The starting design is a 92-residue helical minibinder set against dihydroneopterin aldolase from Sphingomonas sanxanigenens.

Target: MAAAPGRMLLFVRGLEVAASVGIYPDERRARQTLLVDAELEVDPPRADTIGETVDYDLVPRTVERLLAAQHYDLVEIIAMTLADALLEDRRVHRVRVCLTKPGAMPGDAVAGAVWRAGRE

Starting binder: MTENERVQAERRKRIRGLPQAGRRQAFLDFLDAQLTIARVQARYVPSATAEDMIARLRENAELNFDLPEEDQGFAEEQTALAVAEIRRIFAQ

Backbone model:
């Protein structure tokens, strides 16, 4: 059995975004901070050059595109949608998206969603 | 005015102030986002329908874009293509 090839994971952690999310009337009228963490399994670069790597800015650009013109009822749908959008780049093979909605729980508890997706 | 209404109004104003290529690219990016949302809904939400996605697309376009007359034909053509794609997604 041949040794498995290495995996390249790129990540963005702690991205704060203002999102229109939630089921309550007040939530449809205002934006809330979401924290976005994303891990992308990508092809390793084949040469030491910028054109051989996935741009880290892919994540914040994709988030802005998906959240700018749309209200979402559920953070789960945001996570699924962001993952599918990131997978549109053929160099991205798997993603893990974690969305945290600060202040959704009493005290210091936090709530959020994690979605994992990939190409077969 | 709510925060979302203010954000939408500022977006309409900013986009209208762009050169034609920029306005049209912003509209294409918006349609691409709507298609991505539709694919997720079709895949994971059994109660989702093409008609609901199309209605949401049209409402969001009206809230976020104030395109000048010269862009109306482009926007109508591209919207028709996106609507057809949403129907194809849900027909599978």
């Amino acid at each position: 059995m041949a040794a498995a090839p290495g995996r390249m994971l790129l990540f963005v952690r702690g991205l704060e975004v203002a999102a229109s999310v939630g089921i309550y009337p007040d939530e449809r009228r205002a934006r809330q901070t979401l924290l976005v963490d994303a891990e992308l399994e990508v092809d390793p670069p084949r040469a030491d050059t910028i054109g051989e790597t996935v741009d880290y800015d892919l994540v914040p650009r994709t988030v802005e595109r998906l959240l700018a013109a749309q209200h979402y009822d559920l953070v789960e749908i945001i996570a699924m949608t962001l993952a599918d959008a990131l997978l549109e780049d053929r160099r991205v093979h798997r993603v893990r998206v974690c969305l945290t909605k600060p202040g959704a729980m009493p005290g210091d508890a936090v709530a959020g969603a994690v979605w994992r997706a990939g190409r077969e | 005015m709510t925060e979302n209404e203010r954000v939408q109004a500022e977006r309409r104003k900013r986009i209208r102030g762009l050169p034609q290529a920029g306005r049209r690219q912003a509209f294409l990016d918006f349609l691409d986002a709507q298609l991505t949302i539709a694919r997720v809904q079709a895949r994971y939400v059994p109660s989702a329908t093409a008609e609901d996605m199309i209605a949401r697309l049209r409402e969001n376009a009206e809230l976020n874009f104030d395109l000048p007359e010269e862009d109306q034909g482009f926007a109508e053509e591209q919207t028709a293509l996106a609507v057809a794609e949403i129907r194809r997604i849900f027909a599978q």

All structures here are predicted, and every verdict on binding is computed from them rather than measured.

The binder's second helix lies across a largely helical target surface, running from Arg65 and Ala69 past Tyr72 to Met80 and Trp115. Along the way, binder Arg39 and Arg43 form salt bridges with target Glu88 and Asp84. The binder's N-terminus hydrogen-bonds to the target's Arg28–Arg31 stretch, and its third helix touches Ala69 and Gln70. Each mutant is compared with the parent, the best design so far.

## Mutant 1: Ala33→Lys

Binder Ala33, in the second helix, rests against target Arg65. The computed expectation is that Ala33→Lys weakens binding. No reliable pose emerges, so the new contacts are unknown, but a positive charge beside arginine is a plausible liability.

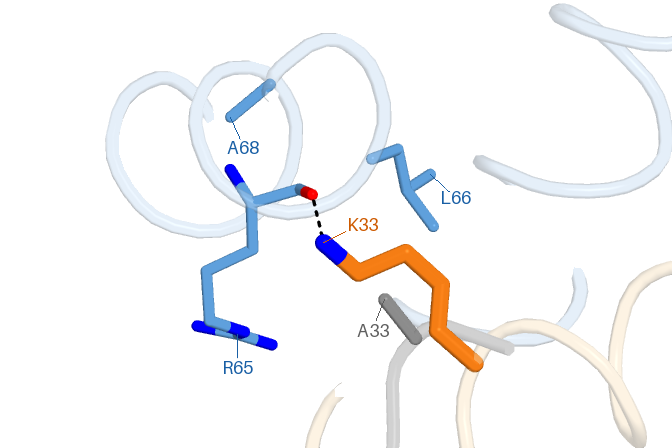
Ala33→Lys near target Arg65, Leu66 and Ala68, with the old side chain gray, the new one orange and target residues blue. These views use one predicted model apiece and draw its polar contacts as dashes; the text goes by what most predictions agree on, which may be fewer bonds.

## Mutant 2: Asp29→Ala

One turn earlier, binder Asp29 only grazes target Arg65. The predicted verdict on Asp29→Ala is that it is inconsequential. Alanine grazes the same residue, suggesting that the carboxylate contributes little despite the opposite charge nearby.

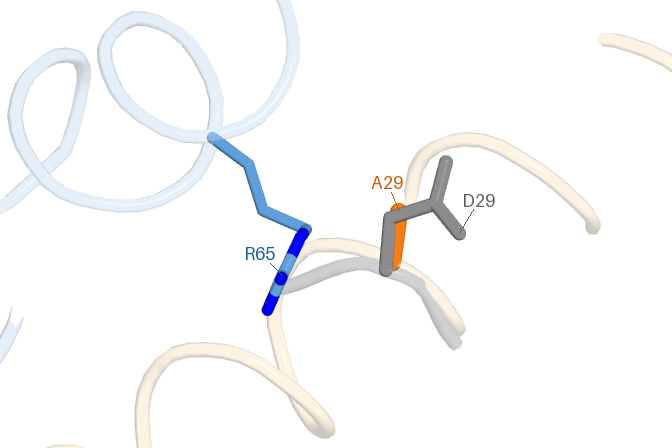
Asp29→Ala beside target Arg65.

## Mutant 3: Ile37→Tyr

Binder Ile37, midway along the second helix, contacts target Gln70 and Tyr72. Modelling suggests that Ile37→Tyr greatly enhances recognition of the target. Tyrosine lies against Tyr72 and reaches Ile77, while binder Thr36 gains contact with Thr81, and Gln34 replaces Asn60 as a hydrogen-bond partner of target Gln70. The longer aromatic side chain probably covers hydrophobic surface that isoleucine cannot reach. This mutant becomes the parent.

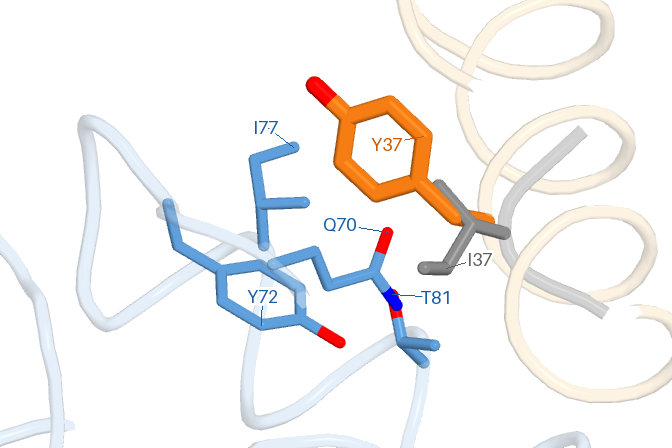
Ile37→Tyr among target Gln70, Tyr72, Ile77 and Thr81.

## Mutant 4: Arg39→Glu

In the new parent, binder Arg39 only brushes target Glu88. Following Arg39→Glu, the binder is predicted to hold the target more weakly. Glutamate finds no lasting partner. Since little direct contact is lost, the likely cost is a negative charge near the target's acidic Glu88.

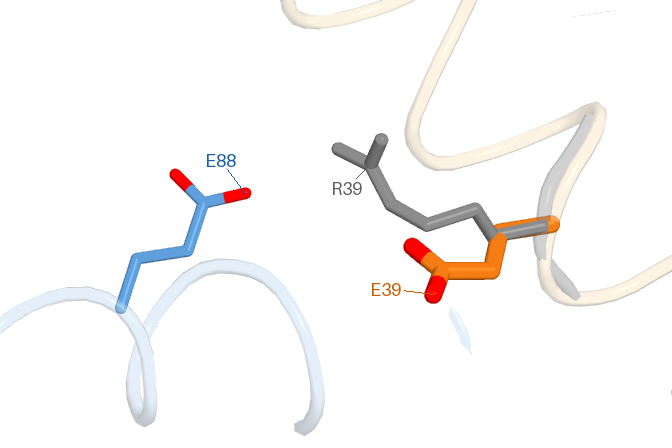
Arg39→Glu near target Glu88.

## Mutant 5: Glu3→Gly

Binder Glu3, in the first helix, touches target Ala30 and Arg31 and hydrogen-bonds to the backbones of Arg29 and Arg31. The expectation is that Glu3→Gly leaves binding about unchanged. Glycine keeps the main-chain bond to Arg29, and binder Asn4 picks up a bond to the Arg31 backbone, which may make the glutamate side chain dispensable.

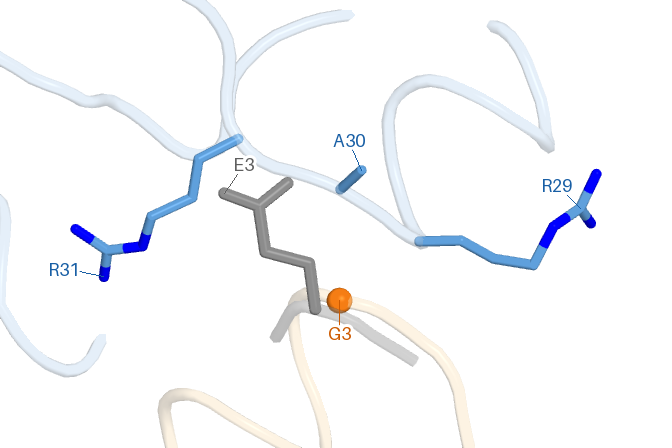
Glu3→Gly beside target Arg29, Ala30 and Arg31.

## Mutant 6: Ala33→Gln

Binder Ala33 now sits against both Arg65 and Leu66 of the target. Ala33→Gln is predicted to be detrimental. Glutamine contacts Leu66 and Ala69 and hydrogen-bonds to Tyr72, but leaves Arg65, and binder Arg11 loses its bond to the Ala68 backbone. The new hydrogen bond may not repay the cost of crowding a polar amide against nonpolar surface.

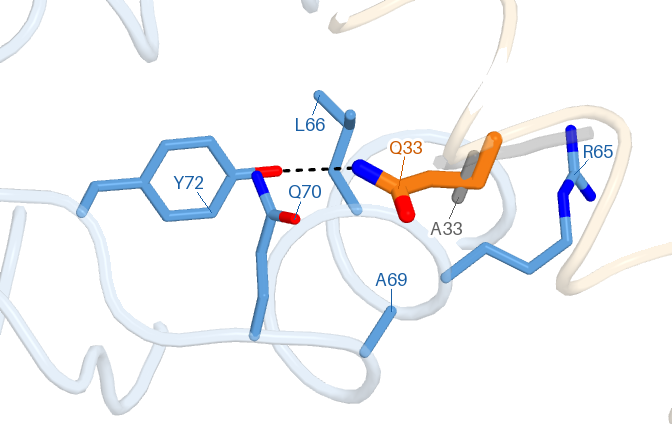
Ala33→Gln among target Arg65, Leu66, Ala69, Gln70 and Tyr72.

## Mutant 7: Val7→Tyr

Binder Val7, in the first helix, leans on target Arg31. The model suggests that Val7→Tyr enhances recognition. Tyrosine keeps the same partner, and an aromatic ring plausibly offers arginine a broader face than valine does. Binder Arg11 also ceases to crowd the like-charged Arg31, and Tyr37 and Asn60 engage target Gln70, although two hydrogen bonds are lost elsewhere. The swap joins Tyr37 in the parent.

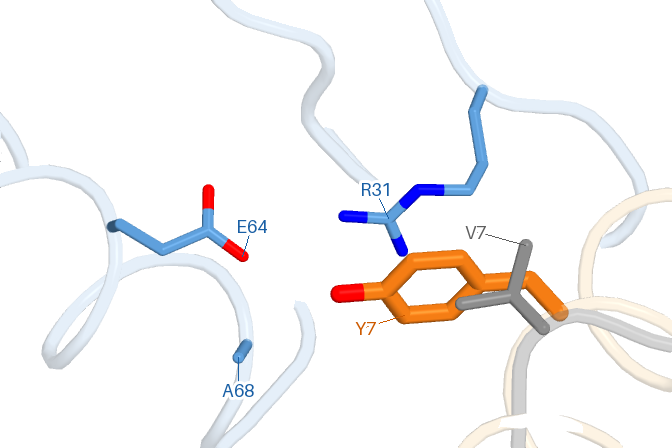
Val7→Tyr near target Arg31, Glu64 and Ala68.

## Mutant 8: Tyr7→Phe

The binder's new Tyr7 rests on target Arg31. After Tyr7→Phe removes its hydroxyl, predicted binding is about as strong as before. Phenylalanine contacts Arg31 and Ala68, while binder Phe30 slips off Ala69. The ring appears to be the useful part, and the parent keeps tyrosine.

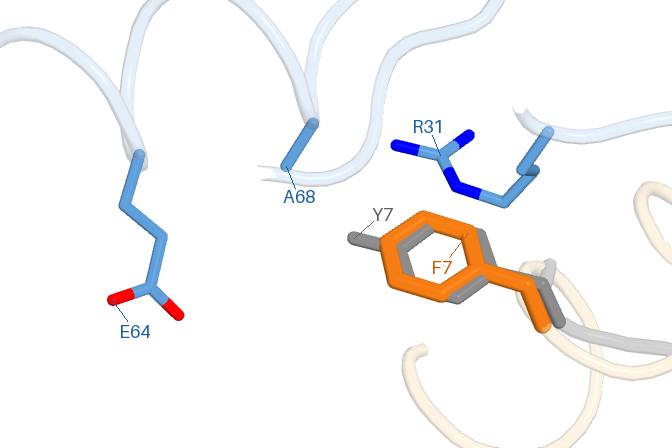
Tyr7→Phe near target Arg31, Glu64 and Ala68.

## Mutant 9: Phe30→Pro

Binder Phe30, in the second helix, covers target Ala69. Phe30→Pro is expected to weaken binding. Proline still touches Ala69, but binder Tyr37 and Asn60 lose target Gln70, despite new contacts from Tyr7, Gln8 and Gln34. Losing the broad aromatic ring may loosen the local fit, and proline could also strain the helix.

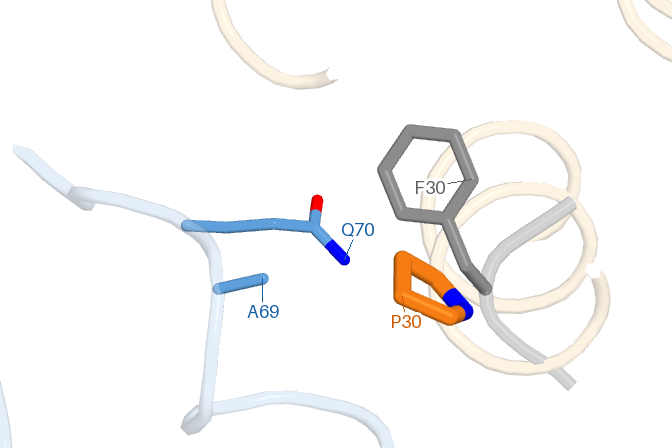
Phe30→Pro beside target Ala69 and Gln70.

## Mutant 10: Ala33→Met

In this parent, binder Ala33 contacts target Leu66. The computed effect of Ala33→Met is negligible. Methionine spreads across Arg65, Leu66 and Ala85, yet the added contact brings no clear gain. A flexible, nonpolar chain seemingly adapts to the site where lysine and glutamine do not. Alanine stays.

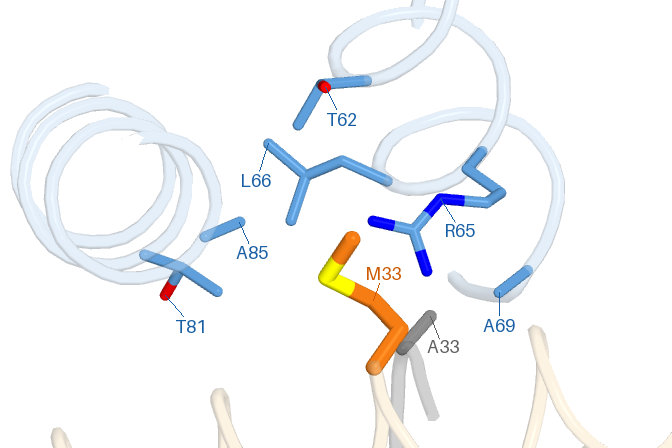
Ala33→Met among target Thr62, Arg65, Leu66, Ala69, Thr81 and Ala85.

## Mutant 11: Val40→Gln

Binder Val40, in the second helix, nestles among target Met80, Thr81 and Asp84. Modelling indicates that Val40→Gln severely hinders recognition. Glutamine touches Ile77, Met80 and Thr81 but forms no hydrogen bond with them, and binder Thr36 and Tyr37 lose contact with Asp84 and Gln70, respectively. An unpaired amide in a site suited to a compact hydrophobic group is the probable cause.

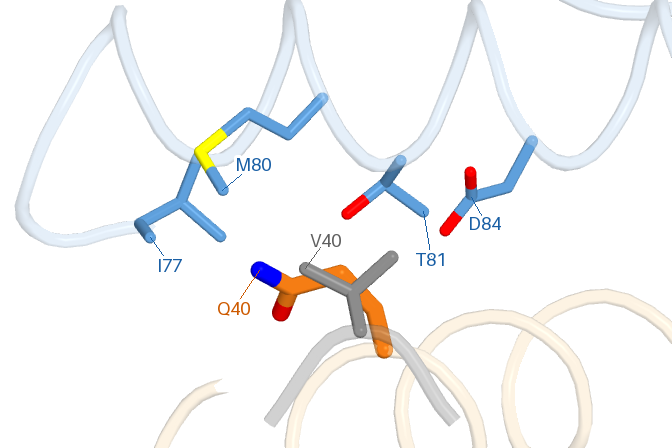
Val40→Gln among target Ile77, Met80, Thr81 and Asp84.

## Mutant 12: Tyr44→Trp

Binder Tyr44, near the end of the second helix, meets target Trp115. With Tyr44→Trp, the binder is predicted to bind about as well as before. The indole adds contact with Met80, while small gains and losses occur elsewhere. Either aromatic ring seems adequate, and tyrosine is retained.

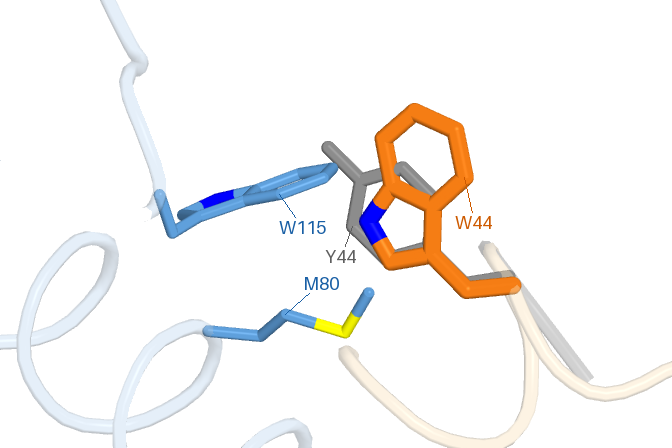
Tyr44→Trp against target Met80 and Trp115.

## Mutant 13: Gln25→Glu

Binder Gln25, early in the second helix, has no persistent contact with the target. The prediction is that Gln25→Glu weakens binding. Glutamate has no partner either, while binder Glu3 loses target Arg31 and Arg56 gains Gln70. These distant shifts do not explain the result.

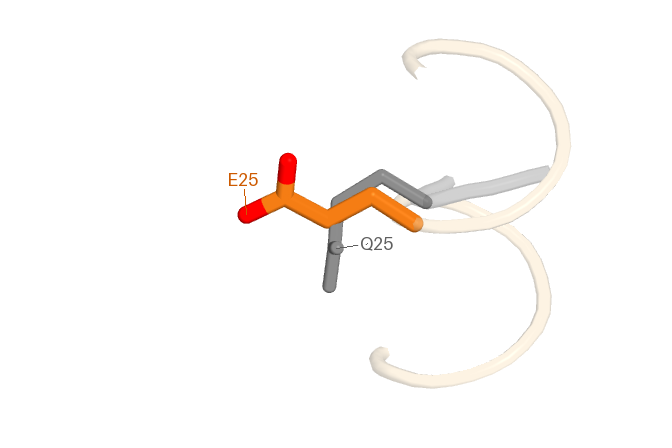
Gln25→Glu, with no target residue close enough to be drawn.

## Mutant 14: Phe30→Ile

Binder Phe30 lies over target Ala69, as before. The computed verdict on Phe30→Ile is detrimental. Isoleucine keeps that contact, but binder Asn60 loses its hydrogen bond to Gln70. Because isoleucine, like proline, falls short, helix disruption by proline cannot be the whole account, and the size or flatness of the phenyl ring probably matters.

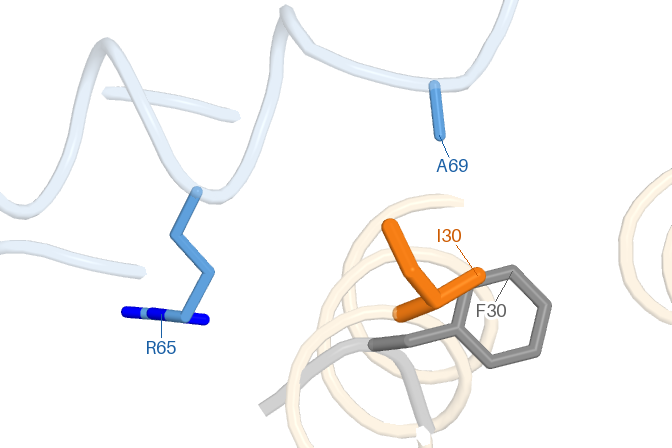
Phe30→Ile near target Arg65 and Ala69.

## Mutant 15: Gln34→Met

Binder Gln34, in the second helix, makes only glancing contact with target Ala69 and Gln70. The model suggests that Gln34→Met improves recognition. Methionine settles against Gln70, as does Arg56 from the binder's third helix, although Asn60 gives up its hydrogen bond there. A flexible nonpolar chain may cover this target loop better than a loosely engaged amide. The swap is carried forward with Tyr7 and Tyr37.

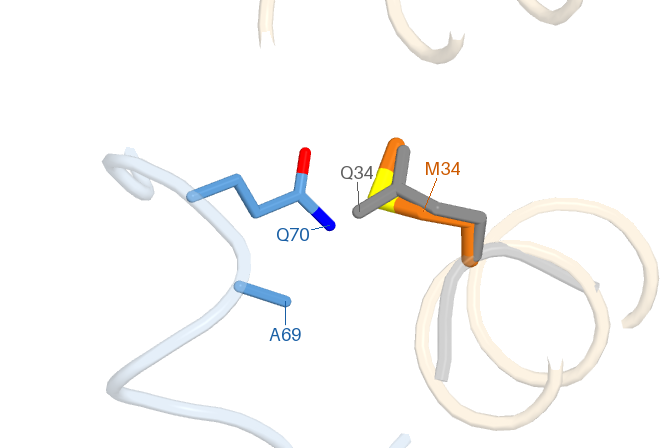
Gln34→Met beside target Ala69 and Gln70.

## Mutant 16: Gln8→Asn

Binder Gln8, in the first helix, skims target Ala68. Following Gln8→Asn, predicted binding is much the same. Asparagine skims Arg31 instead, and binder Thr2 and Glu3 shed some contacts with Arg29 and Arg31. The position appears peripheral, and glutamine remains.

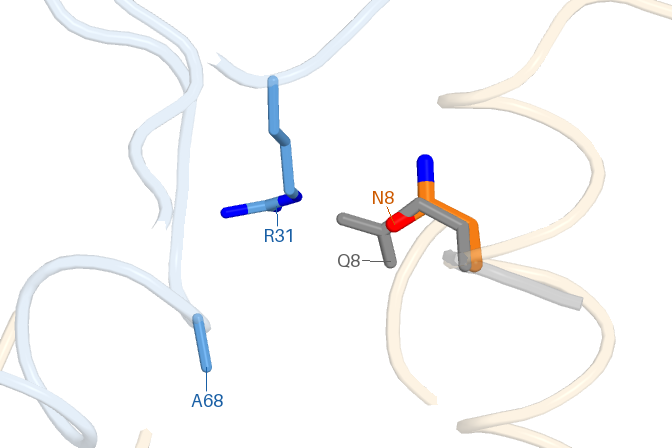
Gln8→Asn near target Arg31 and Ala68.

## Mutant 17: Asp29→Pro

Binder Asp29 now lies against target Arg65. Asp29→Pro is expected to leave binding essentially unchanged. Proline preserves the contact, with some loosening at the binder's N-terminus. As with alanine, the acidic group seems unnecessary, and the swap is not kept.

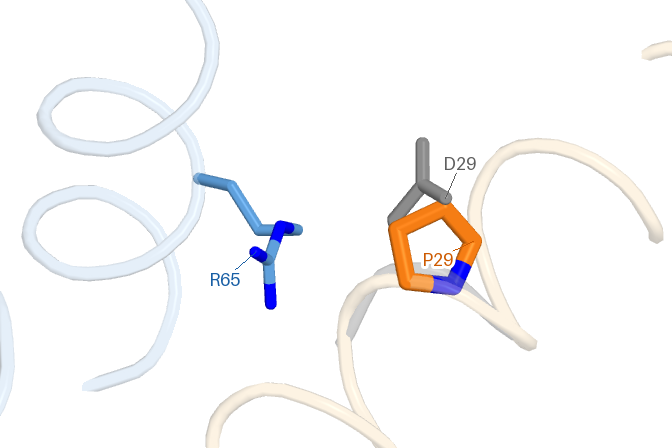
Asp29→Pro beside target Arg65.

## Mutant 18: Ala33→Tyr

Binder Ala33 contacts target Arg65 and Leu66 in the current parent. Ala33→Tyr is computed to be harmful. Tyrosine adds Ala85, and binder Asp29 forms a salt bridge with Arg65, but Asp32 approaches the like-charged target Glu88 and Val40 loses Asp84. Methionine reaches the same three target residues without penalty, so the ring's rigid bulk or polar tip may be unsettling the helix.

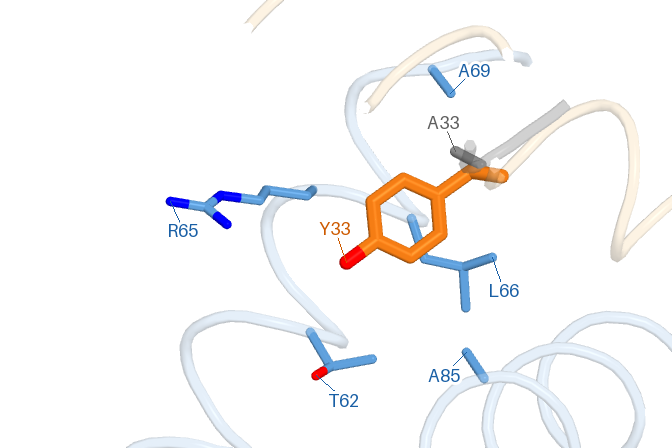
Ala33→Tyr among target Thr62, Arg65, Leu66, Ala69 and Ala85.

## What the target favors

The best design overall is mutant 15, combining Val7→Tyr, Gln34→Met and Ile37→Tyr. Its interface is modelled with confidence, and its predicted binding is far better than that of the starting design.

Final binder: MTENERYQAERRKRIRGLPQAGRRQAFLDFLDAMLTYARVQARYVPSATAEDMIARLRENAELNFDLPEEDQGFAEEQTALAVAEIRRIFAQ

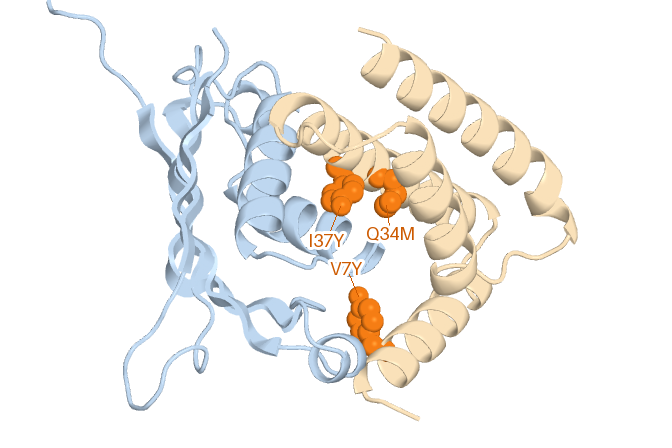
The final complex, with the target pale blue, the binder pale orange and side chains that differ from the start as orange spheres.

The predictions favor a second helix that presents well-fitted aromatic and nonpolar side chains. Binder Tyr37, the largest gain, spans target Gln70, Tyr72 and Ile77, and compact Val40 fits against Met80 and Thr81. Around them, the models prefer phenylalanine at 30 over target Ala69, methionine at 34 against Gln70, and either tyrosine or phenylalanine at 7 against Arg31. Tyrosine and tryptophan serve equally at 44, beside Trp115.

Polar contacts frame this core. Binder Asn4 bonds to target Ser20 and the Arg28–Arg31 stretch, Thr36 to Glu88, Arg43 to Asp84, and Arg56 and Asn64 to the Ala69–His71 segment, though none of these positions is tested by a swap. Binder positions 3, 8 and 29 tolerate the changes tried.

Above all, the predictions disfavor glutamine at 40. They also argue against proline or isoleucine at 30, glutamate at 39 or, for unclear reasons, at 25, and lysine, glutamine or tyrosine at 33, where alanine suffices and methionine is merely tolerated.